# Shaping a minibinder against an HTH arsR-type domain-containing protein

The target was an HTH arsR-type domain-containing protein.

Target sequence: MVTYRTDAAWVALADGTRRAIVERLAHGPSAVGELARDLPISRPAVSQHLKVLKSAGLVRDRAAGTRRVYQLDPAGLQALRTDLDRFWTQALVGYAQTIDEMNEGAP

Starting design, an 80-residue minibinder: MKLIDIFFAEVEGYLFLVLVGETEDYLFFFPDYIPKGQIYEVIFDKKKGSLRFKKLSKKKIKNAEEIAKKIVENYLKKLQ

Predicted starting complex, target first:
Amino acid sequence: MVTYRTDAAWVALADGTRRAIVERLAHGPSAVGELARDLPISRPAVSQHLKVLKSAGLVRDRAAGTRRVYQLDPAGLQALRTDLDRFWTQALVGYAQTIDEMNEGAP
Amino acid sequence: MKLIDIFFAEVEGYLFLVLVGETEDYLFFFPDYIPKGQIYEVIFDKKKGSLRFKKLSKKKIKNAEEIAKKIVENYLKKLQ
Repeated sequence: MVTYRTDAAWVALADGTRRAIVERLAHGPSAVGELARDLPISRPAVSQHLKVLKSAGLVRDRAAGTRRVYQLDPAGLQALRTDLDRFWTQALVGYAQTIDEMNEGAP
Repeated sequence: MKLIDIFFAEVEGYLFLVLVGETEDYLFFFPDYIPKGQIYEVIFDKKKGSLRFKKLSKKKIKNAEEIAKKIVENYLKKLQ
């Protein structure tokens, strides 16, 4: 059961700025300065968002001299995809039950 | 049923991940309350313009049906 990890990841992605950061990182690794320049937000704000994304397992970082380079974490992304697939499967079960109920109630 | 949209909604301090499914006559909304995992189903009848609510989880949010209605109505306004 991976509920805690994916719950944190979904919460992290509820923020539009963090979604924008993830989308930018989908095009390649980036440092805080590059992200701040590409996203019209301050460097401290970018850094704080990256901490949340890292804690949620969606990004990872490495040192490159005096700066840190961030990239998407494939394991975290795969966990989200798996969780979304499970959620959609649950929705389809609910849908099937609802359709059956509608047909049973129809004259 | 086809998945046609996924979005986040925040209403009265509650955060939801919402999946939207479509059939010929209906839109189905599946709000999932994060992080508690409570799921609802709201059905929009495209011909009648009416909503039907079905609770899919034992856990309860105060005013859940009213909140789900706000989420769906907000989404439908954006389609206009």

All structures and changes in binding described here were predicted by computation, and none was checked by experiment.

## The surface around target Phe87

Put simply, I39P was predicted to make the binder stick to the target less tightly than the starting design. Binder Ile39, in a loop, had only grazed target Gln90, and proline kept no lasting contact. Since so little contact was lost, proline's restriction of the loop backbone may also have mattered.

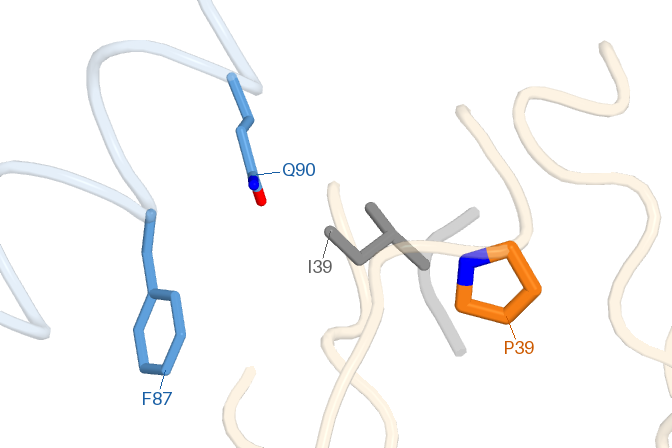
I39P near target Phe87 and Gln90, with the old side chain in gray, the new one in orange and target residues in blue. Only one of the repeated predictions is pictured each time, with dashes for its possible hydrogen bonds; the text counts only contacts that most of the models share.

With L19V, the binder was expected to grip the target worse. Leu19, on the binder's second strand, had rested against target Phe87 and Trp88. Valine is also hydrophobic, but it is shorter and may not have reached these rings. The candidate could not be placed reliably on the target, so that explanation remained tentative.

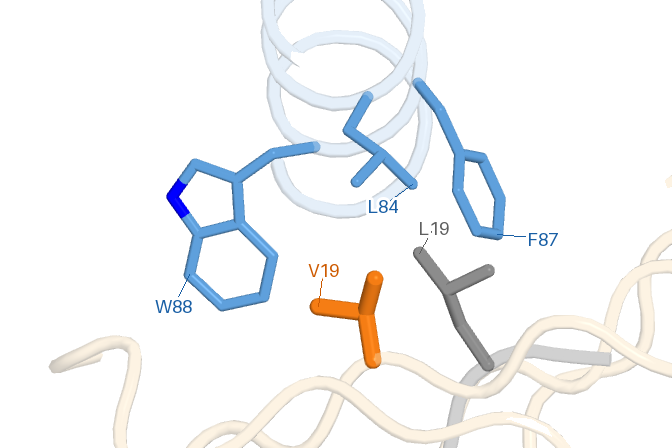
L19V with target Leu84, Phe87 and Trp88.

## The helix bearing target Tyr95 and Thr98

E41M in the binder was predicted to give better binding than the starting design. Glu41, on the fourth strand, had formed a hydrogen bond with target Thr98, whereas methionine lay along target Gly94, Tyr95 and Thr98. Binder Ile43 lost its contact with Thr98, and binder Arg52 lost its salt bridge to target Glu101. A flexible, nonpolar side chain apparently suited this helix face well enough to outweigh those losses. This candidate became the best design so far, and Met41 was carried forward.

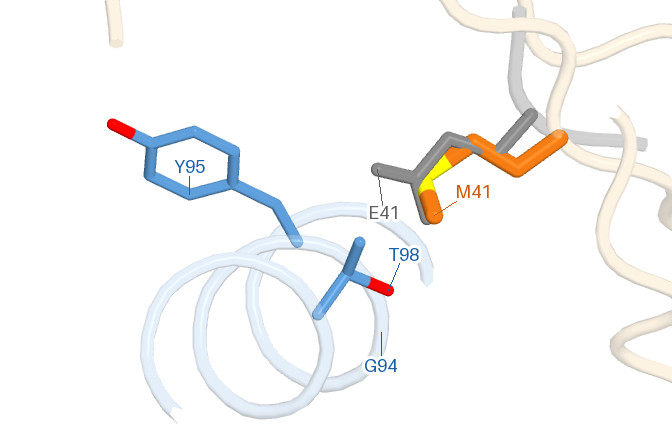
E41M with target Gly94, Tyr95 and Thr98.

The swap F28M was expected to weaken the complex, and Phe28 was kept. At this position on the binder's third strand, both phenylalanine and methionine touched target Tyr95, so the contacts alone did not explain the result. A flat, rigid ring may have fitted the tyrosine better than a flexible chain.

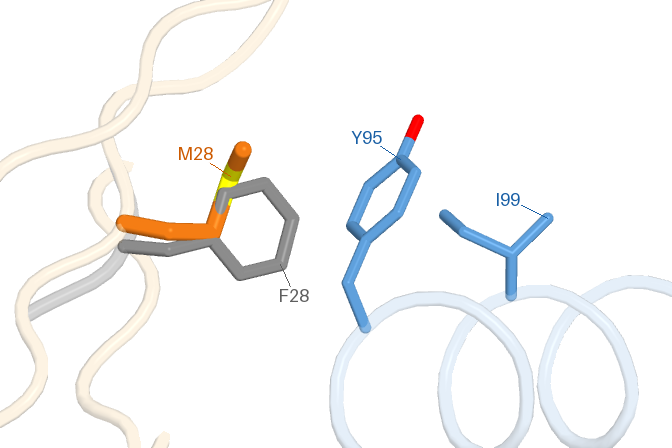
F28M with target Tyr95 and Ile99.

## Target Leu84 and the wider helical face

Judged against the best design so far, I6G conferred diminished predicted binding. Ile6, on the binder's first strand, had made a hydrophobic contact with target Leu84, which disappeared with glycine. Glycine also favors strands poorly, so the swap may have loosened the binder's own structure. Ile6 stayed.

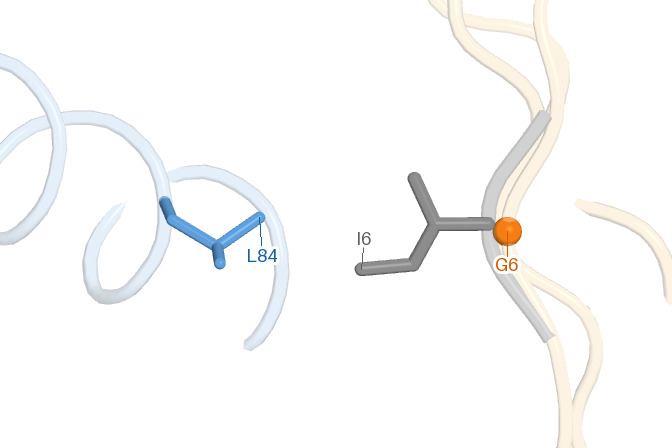
I6G with target Leu84.

Put simply, T23V/D32R/I39L was predicted to make the binder stick far more tightly. On the third strand, Asp32 had touched target Phe87; arginine kept that contact and added a salt bridge to target Asp83. Binder Leu39 met target Phe87 as well as Gln90, which Ile39 had contacted in the Met41 design. Binder Val23, on the second strand, touched target Tyr95 as threonine had. Meanwhile, binder Tyr26 lost target Met102, and Met41 lost target Gly94.

Replacing a negative charge with a positive one near an aspartate, and covering more of an aromatic ring, were both plausible gains, but neither was tested alone. All three swaps were carried forward in the new best design so far.

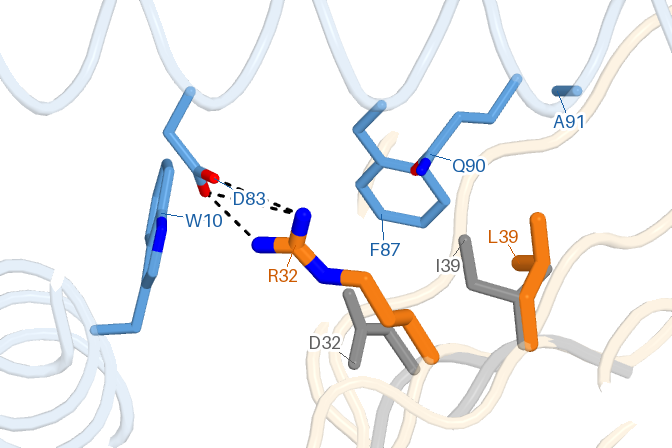
D32R and I39L with target Trp10, Asp83, Phe87, Gln90 and Ala91.

## Around target Trp10 and Ala91

With I34T, the binder was expected to grip the target worse. Its loop residue Ile34 had brushed target Asp7, Trp10 and Val11, while the smaller, more polar threonine held no consistent contact. Elsewhere, binder Phe30 gained target Phe87 and Met41 gained target Tyr95, but binder Lys54 lost its hydrogen bond to target Thr98. Even light nonpolar cover near Trp10 may have been useful, and Ile34 was retained.

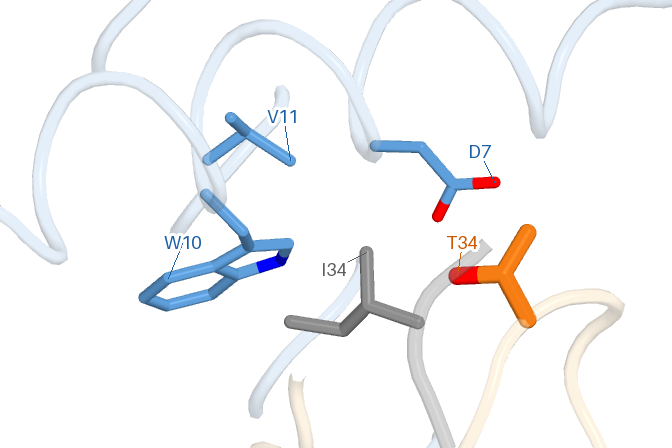
I34T with target Asp7, Trp10 and Val11.

F30V in the binder gave a likely poorer candidate than the best design so far, according to the prediction. Phe30, on the third strand, had sat against target Ala91, and valine touched both Ala91 and Phe87. Binder Ile34 gained target Trp10 and Met41 gained target Gly94 and Tyr95, although the Lys54 hydrogen bond was lost. These additions did not account for the decline. Alanine's small side chain leaves room above the helix, which a broad ring may have filled better.

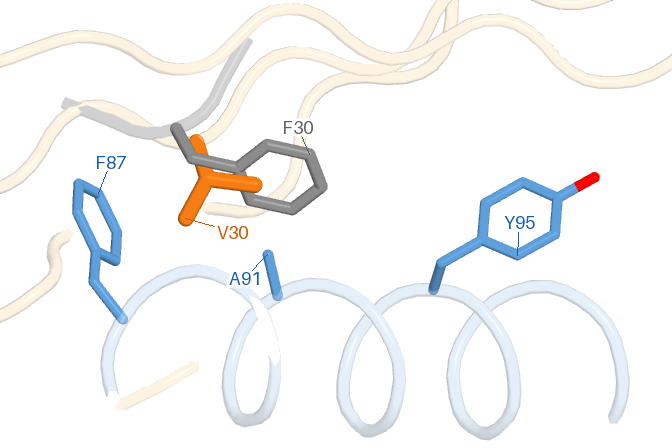
F30V with target Phe87, Ala91 and Tyr95.

The swap F30L was expected to weaken the complex greatly. Leucine also touched target Phe87 and Ala91, but the surrounding contacts shifted. Binder Leu17, Leu39 and Met41 lost target Phe87, Gln90 and Thr98, respectively. Binder Leu19 gained target Leu84, Tyr26 regained target Met102, and Arg32 formed a salt bridge to target Asp7. Because leucine fared worse than the smaller valine, lost volume alone was an unlikely explanation. Both results suggested a need for the shape of Phe30, which stayed.

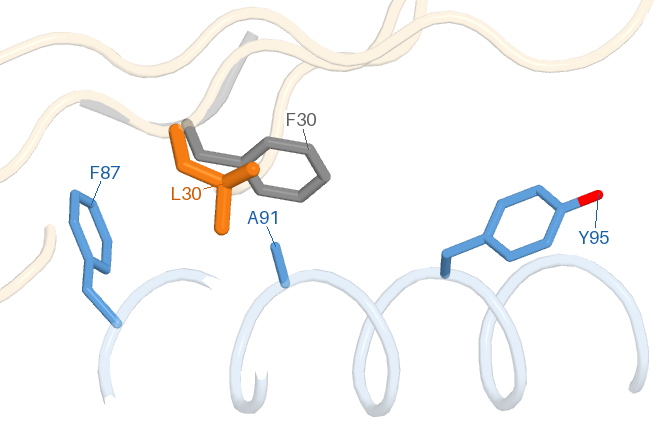
F30L with target Phe87, Ala91 and Tyr95.

Judged against the best design so far, F8S/L17N/F28W conferred greatly diminished predicted binding. Binder Phe8, on the first strand, had nestled among target Trp10, Leu13, Ala14 and Arg19. Binder Leu17, on the second, had spanned target Trp10 and Phe87, while Phe28 had met target Tyr95. No dependable binding arrangement emerged for the candidate. Small polar residues probably suited the largely hydrophobic patch poorly, but their effect could not be separated from that of the bulkier Trp28. None was kept.

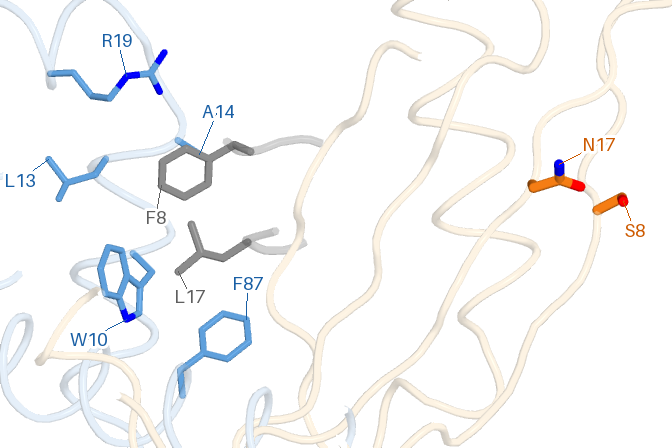
F8S and L17N, laid onto the earlier design's pose, with target Trp10, Leu13, Ala14, Arg19 and Phe87.

## Target Gly94, Ala14, Asp83 and Tyr95

Put simply, L56S was predicted to leave the binder sticking about as tightly as before. Leu56, in a binder loop, had lain against target Gly94, and serine made no stable contact. Binder Met41 picked up Gly94, perhaps compensating, while the hydrogen bond from Lys54 to target Thr98 dropped out. With no clear gain, Leu56 stayed.

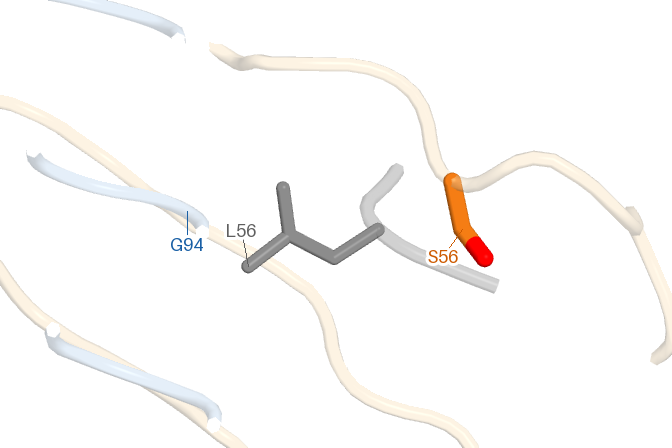
L56S with target Gly94.

With L15A/R32D/R52K, the binder was expected to grip the target far worse. Leu15, on the second strand, had covered target Val11 and Ala14, whereas alanine only skimmed Ala14. Restoring binder Asp32 removed the salt bridge to target Asp83 and left little contact with Phe87. On the fifth strand, lysine lost the faint contacts of Arg52 with target Thr98 and Met102.

Binder Leu39 also lost target Phe87 and Gln90, and Lys54 lost its hydrogen bond. Binder Ile34 settled against target Trp10 and Val11, and Gln38 gained a hydrogen bond to the target's backbone at Phe87. Reduced hydrophobic cover and repulsion between the aspartates may both have contributed to the decline, but the shares were unknown. The swaps were dropped.

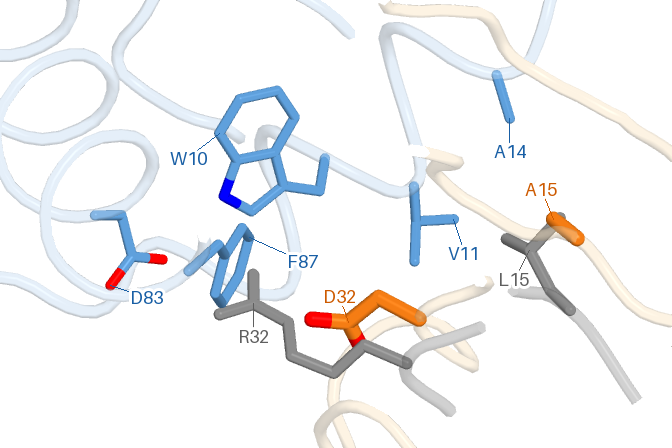
R32D and L15A with target Trp10, Val11, Ala14, Asp83 and Phe87.

V23G in the binder gave a candidate predicted to be on par with the best design so far. Glycine gave up the contact with target Tyr95, while binder Tyr26 gained target Met102 and Phe30 gained target Phe87. The side chain at position 23 thus seemed dispensable, which hinted that the earlier large gain owed more to D32R, I39L or both. Val23 was nevertheless retained.

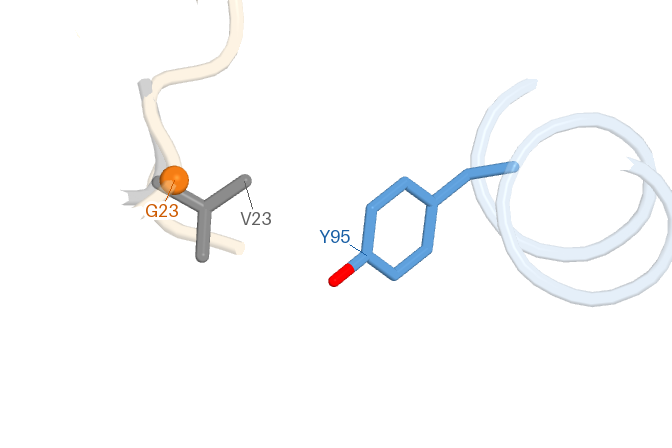
V23G with target Tyr95.

## The binder's central strands

The combination L19V/R32V/I34A was expected to weaken the complex greatly and was not adopted. It shortened the binder side chains that had met target Phe87 and Trp88, paired with target Asp83, and brushed the region around target Trp10. The candidate's position on the target was too uncertain to describe new contacts. L19V had been unfavorable alone in the starting design, but the contributions of the three swaps here were unresolved.

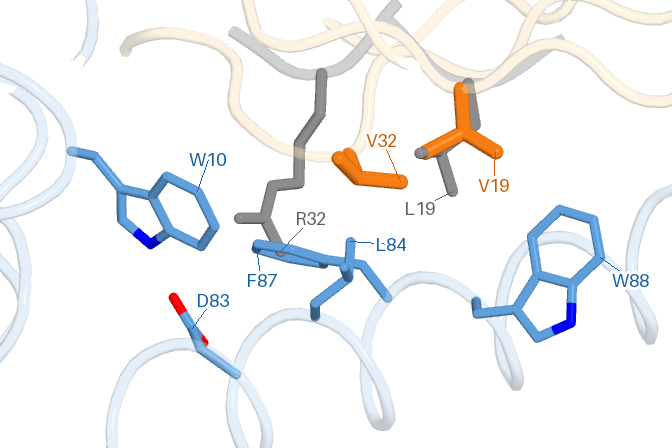
R32V and L19V with target Trp10, Asp83, Leu84, Phe87 and Trp88.

Judged against the best design so far, L15P/M41L/R52K conferred much poorer predicted binding and was set aside. Binder Leu15 had contacted target Val11 and Ala14, Met41 had contacted target Thr98, and Arg52 had lightly touched Thr98 and Met102. Again, no trustworthy bound structure was obtained. Proline lacks the backbone hydrogen used in strand pairing and may have distorted the sheet, although the two milder swaps could not be excluded as causes.

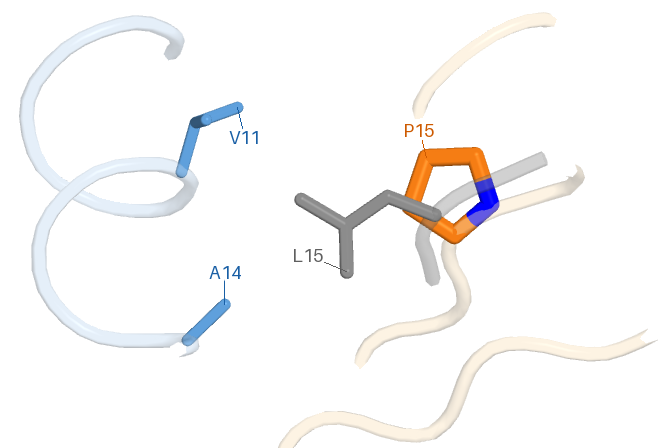
L15P with target Val11 and Ala14.

Put simply, L17W/L19V/R32W was predicted to make the binder stick far less tightly. Binder Trp17 formed a hydrogen bond to the backbone of target Trp10 and touched Trp10, Leu13, Ala14 and Arg19, but lacked leucine's contact with Phe87. Binder Val19 kept only target Trp88. Binder Trp32 lay against target Trp10, Asp83 and Phe87 without a salt bridge.

Binder Tyr26, Ile34 and Leu39 gained target Met102, Trp10 and Ala91, respectively, while Met1 lost target Trp88 and Leu92, and Leu3 lost Trp88. The large rings may have shifted the binder away from that part of the helix, though the accompanying L19V prevented any firm attribution. These swaps were also discarded.

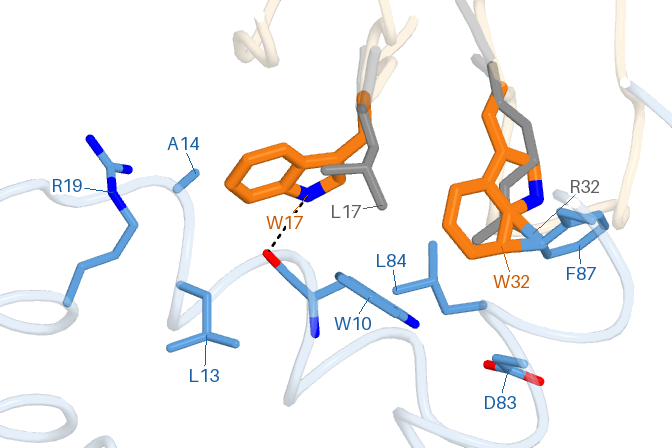
L17W and R32W with target Trp10, Leu13, Ala14, Arg19, Asp83, Leu84 and Phe87.

## What this target wants from a binder

The best design overall carried T23V/D32R/I39L/E41M. It was predicted to bind far better than the starting design, and its interface was modelled with confidence.

Final design: MKLIDIFFAEVEGYLFLVLVGEVEDYLFFFPRYIPKGQLYMVIFDKKKGSLRFKKLSKKKIKNAEEIAKKIVENYLKKLQ

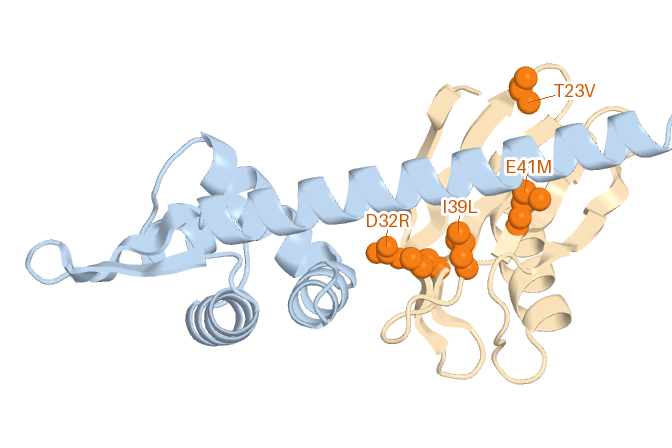
The final complex, with the target in pale blue, the binder in pale orange and the side chains that differ from the start as orange spheres.

The predictions favored a hydrophobic sheet fitted against the target's helices. Single swaps supported binder Ile6 at target Leu84, Leu19 at Phe87 and Trp88, aromatic Phe28 at Tyr95, aromatic Phe30 at Ala91, flexible Met41 near Thr98, and nonpolar Ile34 near Trp10. Binder Phe8, Leu15 and Leu17 covered the patch around target Trp10 and Ala14, although they were changed only in combinations.

The favored design also placed positive Arg32 opposite target Asp83 and Leu39 against target Phe87 and Gln90, with binder Lys54 pairing with target Glu101. Binder positions 23 and 56 each tolerated a much smaller residue.

The predictions argued against shortening the central hydrophobic side chains, replacing the phenylalanines at binder positions 28 and 30 with nonaromatic residues, and putting proline at position 39. Combinations that removed Arg32, broke up the hydrophobic patch or introduced tryptophans also fared badly. Added contacts were no guarantee of better predicted binding, which seemed to depend more on matching the target's shape and charge.